# A nanobody against a Dabb family protein

The target was a Dabb family protein from Cytophagales, or possibly one domain of it: MKSRRKFLNRLILALPLSYLPFVGTAQLKAKSRMIHQVFFWLNDDTSFEEFKAATKKLGSIGSVKEFKMGTPAPTEARDVVDSSYDLALNMVFDSLEDQNAYQVDPIHLKFIEQHADKWKEVKVYDFVLE

The starting binder was a nanobody (VHH): QVQLVETGGGLVQAGGSLRLSCATSGFNFDDYILGWYRQAPGKERELVASIIRGVRTKYADSVKGRFTISRDNAKNTISLEMNSLKPDDTAVYYCNIRSLARRDDTNWGQGTQVTVSS

This is the structural model for those sequences.
């Protein structure tokens, strides 16, 4: 049932060492995984629980490899710690291409359409894993 | 700072057409909600059409099938093509650009008058 071709597609990366190192773990790493972090400051009249539930649906988008959400941790107050946001997202993508696909996904666009008037500010940090 | 300049308004007979244009100061539209609003005398300003990230459009029920919002990245313009105009479409039309990053970062043009005579 399952074709051997699928393993061969992944096996381009598992062939003899002299062959696989040329495909390049360094090149794959340079094109690979990124983190998309999002921090929301909500309007005073926004229901937190409703907004959180709506936002959770973003994790169902197919290009999102990992999806976590949270609130400010109760760590000791420090000047470098910004605990003023209401909700945080941490999303992992296997590539920039996958993050771009997330950005135009119908689920994401509908979320913006339905909920972009519910925050007063959003900040995004995109970084590549080293 | 974003600057918005509307053109293309005027007087037109019922059933006619107009094309509104909004020149912007050049920037990446992908992080914005772009829109056209209108305000008739004695009424509140209302959404006519919007485009989210250049790919998702929304129209007021009263204009669906008659109006088309578009953008032109090369010319840094947002357009509203208005067909089959009715006297009820008479209003001042405003271009609007709203940041996805900050709700209070919204920019309005000065408006252009559209008058549809019966």

The site combined a helical surface, running from target Q103 to D117, with W119, the adjoining strand from K120 to V122, and the loop residue N43. The binder's CDR2 lay against the helical part, where hydrophobic L109 and I112 sat beside charged K110 and E113. Its CDR3 ran along the strand, forming hydrogen bonds from backbone to backbone.

Residues are numbered sequentially along each chain, without an antibody numbering scheme. All structures were computed, and the verdicts on binding describe modelled interfaces that were never tested at the bench. Each variant carried one swap in the binder and was compared with the working design, the best one up to that point.

## CDR3 at the target strand

With A101L, predicted affinity fell sharply. Binder A101 in CDR3 had shared a backbone hydrogen bond with target V122, whereas the leucine variant could not be placed on the target with confidence. Backbone pairing requires the chains to come close, so the larger side chain may have lacked room. Alanine stayed.

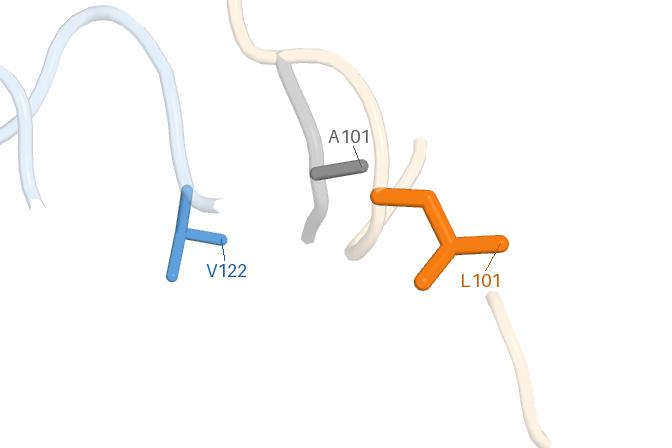
A101L near target V122, overlaid on the earlier design's pose, with the old side chain gray, the new one orange and target residues blue. Each close-up shows one of several predicted models, with close polar atoms joined by dashes; a bond that most other predictions lack is treated as absent in the text.

## CDR1 and CDR2 along the helical surface

The K58S variant ranked far worse. Binder K58 in CDR2 had only grazed target E113, yet serine left the complex without a dependable pose. So faint a contact hardly explained the loss, although a long, positive side chain could have attracted the glutamate from a distance.

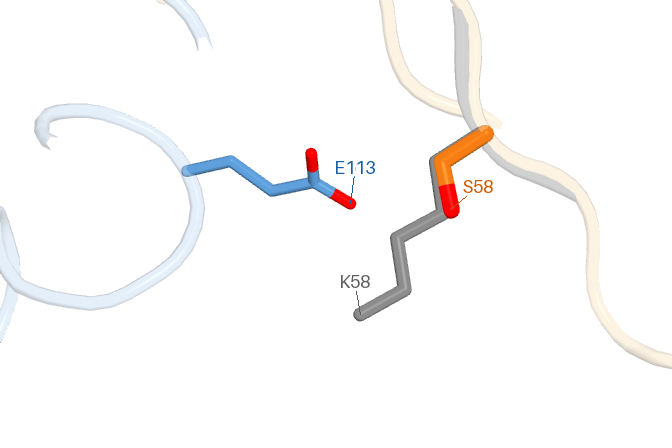
K58S near target E113, overlaid on the earlier design's pose.

I33V, in CDR1, was expected to give a weaker binder. The isoleucine had been just within reach of target I112 and A116, and with valine the binding geometry became uncertain. Valine is shorter by one carbon, which may have mattered for a residue already at the limit of its reach.

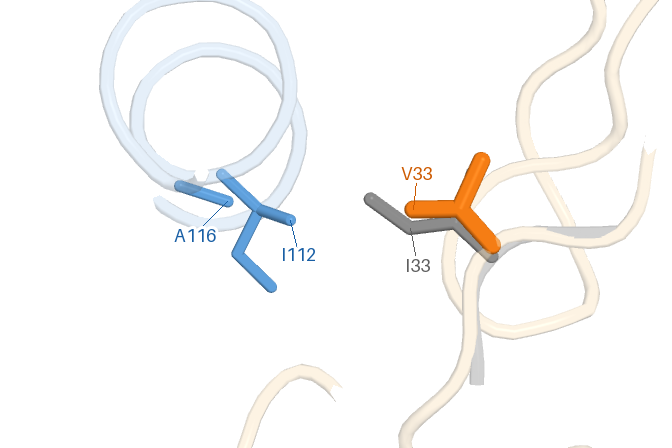
I33V near target I112 and A116, overlaid on the earlier design's pose.

R56L raised predicted affinity by a wide margin. Binder R56 in CDR2 had rested against target L109, K110 and E113 and formed a salt bridge with E113. Leucine gave up the bridge but kept contact with L109 and E113, while binder I33 settled against target I112.

An exposed salt bridge often contributes little, because water competes for both charges. Leucine probably made a better partner for L109 and the carbon stem of E113, and it removed a positive charge from beside K110. This variant became the working design.

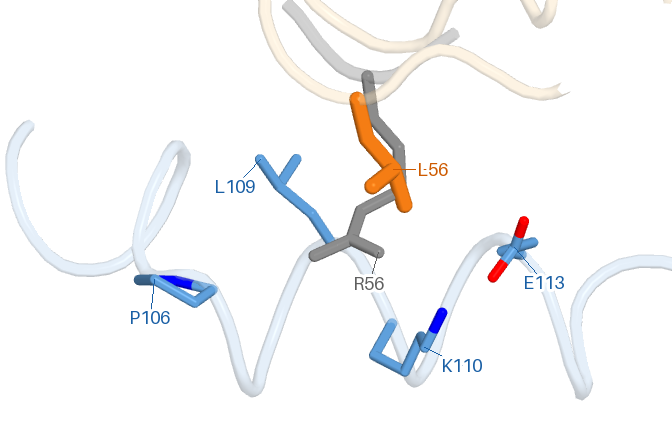
R56L with target P106, L109, K110 and E113.

Next door, V55I ranked better. Valine had touched target L109 alone, and isoleucine reached V104 as well, although binder R53 lost its hydrogen bond to target Q103. The extra carbon apparently covered enough hydrophobic surface to outweigh that loss. The working design now carried I55 alongside L56.

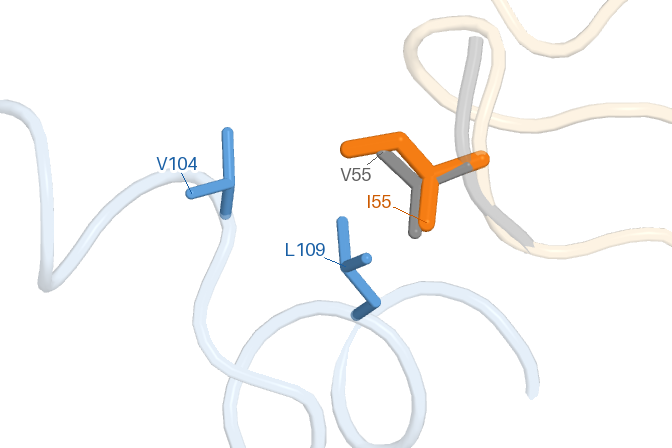
V55I with target V104 and L109.

## CDR3 beside the acidic residues

Predicted affinity dropped steeply with R102N. Binder R102 had formed a salt bridge with target E121 in the starting design, but by now it only brushed K120 and E121, and asparagine did the same. The contacts therefore did not explain the result. A lost attraction to E121 or a change in loop shape was possible, and arginine was retained.

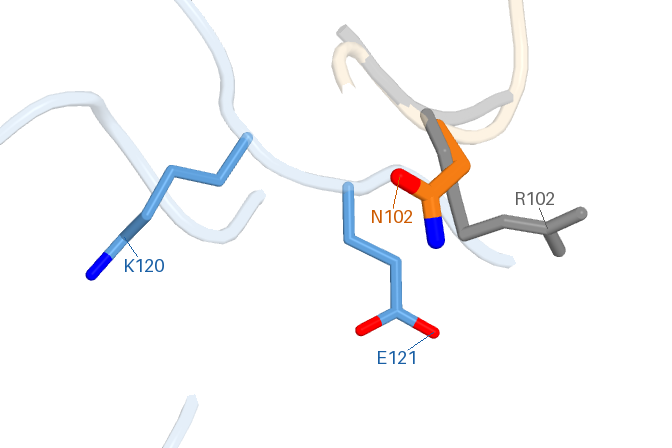
R102N with target K120 and E121.

R98G was expected to be a much weaker binder. The CDR3 arginine had leaned against target D117, whereas glycine made no lasting contact. Binder R103 gained contacts with target A116 and W119, including a hydrogen bond to the A116 backbone, but these did not compensate. The swap removed a positive charge beside an aspartate and probably also loosened the loop, since glycine allows unusual backbone freedom.

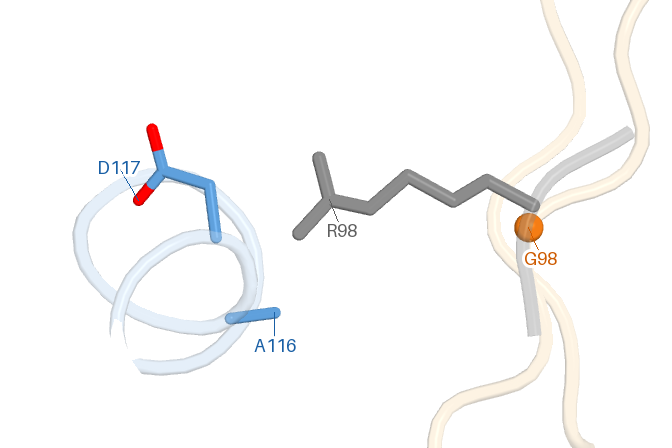
R98G with target A116 and D117.

## Around target I112

The I52F variant ranked far worse. Binder I52 in CDR2 had fitted against target I112 and E113, while phenylalanine met L109 and I112 instead. Binder R53 regained its hydrogen bond to target Q103 but lost contact with L109, and binder I33 came away from I112. The rigid ring seemed to disturb its neighbours' fit, so isoleucine remained.

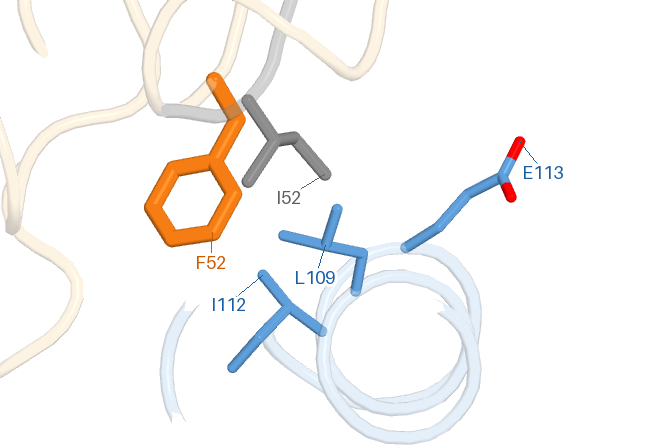
I52F with target L109, I112 and E113.

L100I, in CDR3, increased predicted affinity. Both residues lay against target I112 and made a backbone hydrogen bond to W119. The visible difference was in CDR2, where binder K58 now pressed against target E113 and formed a salt bridge. Isoleucine branches closer to the backbone and favors extended conformations, so it may have subtly adjusted how the nanobody sat. I100 joined I55 and L56 in the working design.

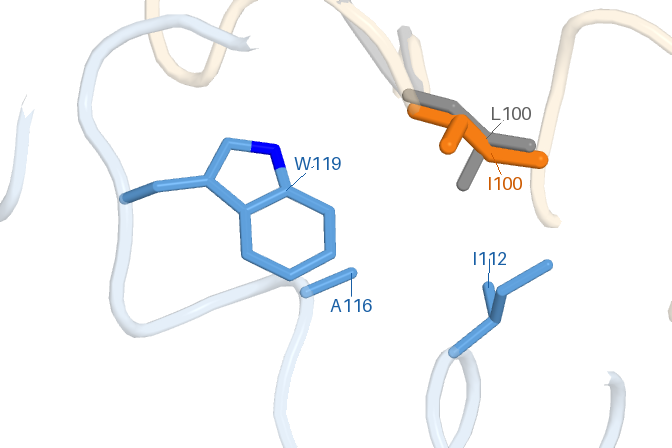
L100I with target I112, A116 and W119.

## CDR3 near target K120

R103S left predicted affinity about level. Binder R103 had lain against target N43 and K120, with a hydrogen bond to N43 and a backbone pairing with K120. With serine the pose shifted, and the residue instead touched D117 and hydrogen-bonded to the W119 backbone. The K120 pairing survived, suggesting that it mattered more than the side chain. The working design kept arginine.

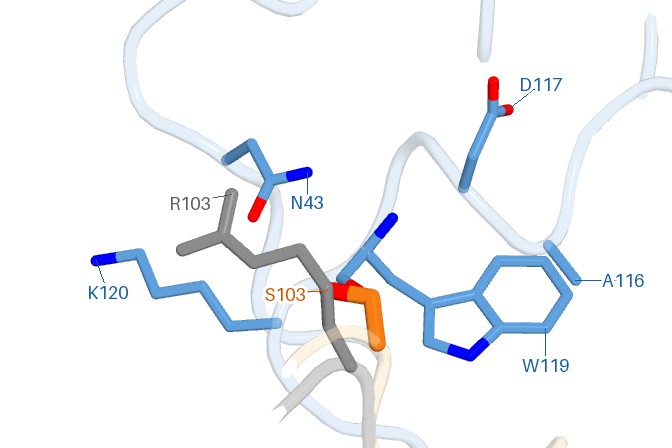
R103S with target N43, A116, D117, W119 and K120.

## CDR2 from target E113 to Q103

K58Y lowered predicted affinity drastically. The lysine had by now been in close contact with target E113 and salt-bridged to it, and the tyrosine variant found no reliable placement. Small serine and bulky tyrosine had thus both fared badly at this position. Their shared lack of a positive charge was a plausible cause.

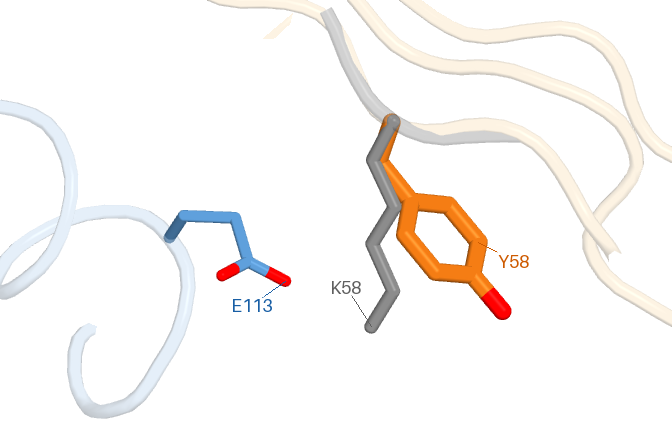
K58Y near target E113, overlaid on the earlier design's pose.

The R53H variant ranked about the same. Binder R53 had stretched across target Q103, V104 and L109, and histidine kept only the hydrophobic contacts with V104 and L109. Neither arginine's full length nor its contact with Q103 appeared essential, but the swap offered no gain and was not adopted.

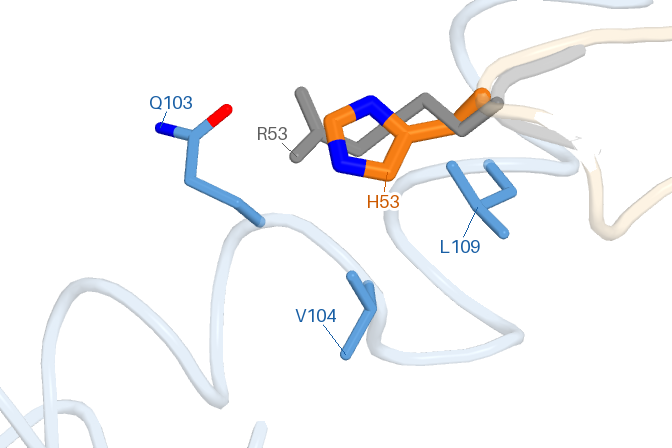
R53H with target Q103, V104 and L109.

R53F, at the same position, was expected to be a weaker binder. Phenylalanine touched target Q103, V104 and L109 just as arginine had, so the contacts gave no clear reason. Since histidine had been tolerated, this spot may have suited a side chain with some polarity better than a wholly nonpolar ring.

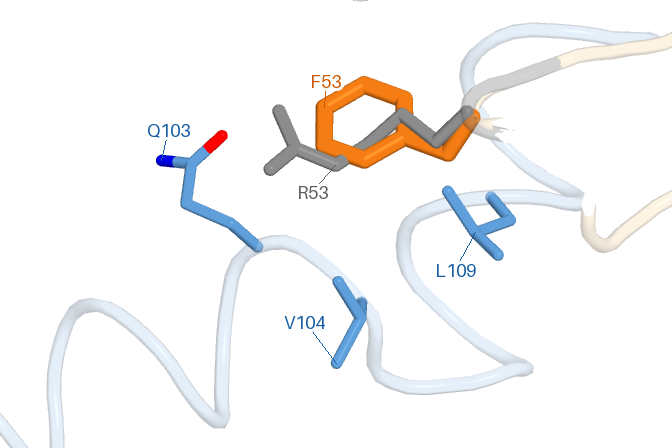
R53F with target Q103, V104 and L109.

Predicted affinity fell with I55M. Methionine met the same target residues as isoleucine, V104 and L109, leaving the difference unexplained by contacts alone. Its flexible, unbranched chain may have fitted less snugly or cost more to hold still. Of the three residues compared here, isoleucine had ranked best, and it stayed.

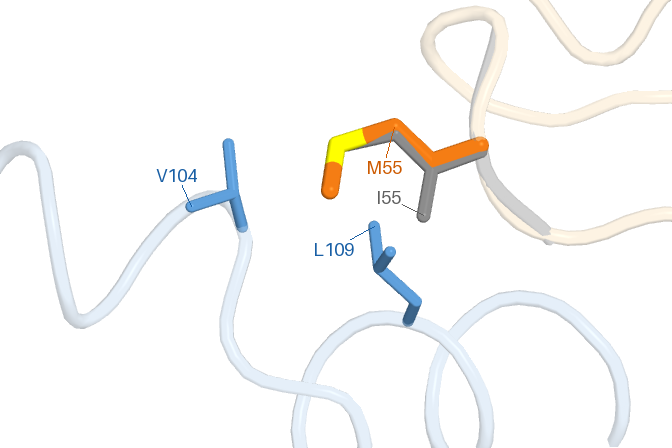
I55M with target V104 and L109.

## Between target N43 and the helix end

R103K made no real difference to the ranking. Lysine preserved the arginine's contacts with target N43 and K120 and its backbone pairing with K120, but lost the hydrogen bond to N43. As with serine, that side-chain bond appeared dispensable. The working design was unchanged.

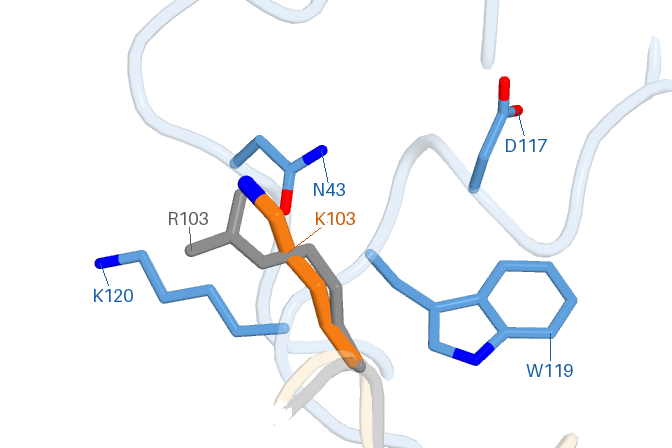
R103K with target N43, D117, W119 and K120.

R103W was expected to bind about as well as the working design. Tryptophan left target N43 and lay against A116 and D117, while the backbone hydrogen bond to K120 persisted, and arginine was again retained. Small, charged and aromatic residues had all ranked alike, which suggested that this position contributed mainly through its backbone.

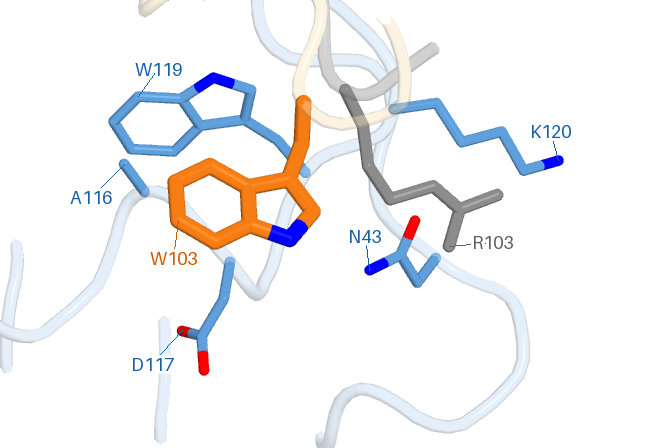
R103W with target N43, A116, D117, W119 and K120.

## The interface as a whole

The best design overall combined V55I, R56L and L100I. It ranked far better than the starting nanobody, and its interface was predicted with confidence.

Its sequence was: QVQLVETGGGLVQAGGSLRLSCATSGFNFDDYILGWYRQAPGKERELVASIIRGILTKYADSVKGRFTISRDNAKNTISLEMNSLKPDDTAVYYCNIRSIARRDDTNWGQGTQVTVSS

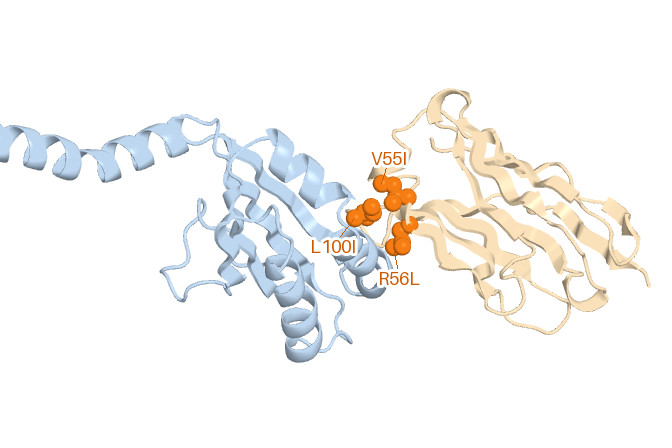
The whole final complex, with the target pale blue, the binder pale orange and side chains that differ from the start shown as orange spheres.

On the helical surface, the predictions favored branched aliphatic side chains of closely matched size. Binder I33, I52 and I100 gathered around target I112, binder I55 covered target V104 and L109, and binder L56 lay against target L109, K110 and E113. Position 53, beside target V104 and L109, accepted arginine or histidine.

Along the strand, the predictions favored keeping the backbone hydrogen bonds from binder positions 100, 101 and 103 to target W119, V122 and K120, respectively. Small alanine suited position 101, whereas position 103 accepted every side chain tried. Positive residues were preferred near the target's acids, with binder K58 at E113, R98 at D117 and R102 near E121. Position 56 was the exception, where leucine outranked a salt-bridging arginine.

In these models, the changes to avoid were extra bulk at binder positions 52 and 101, phenylalanine at 53, methionine at 55, a shorter side chain at 33, and neutral replacements at 58, 98 and 102, even where the existing residue seemed to make little contact.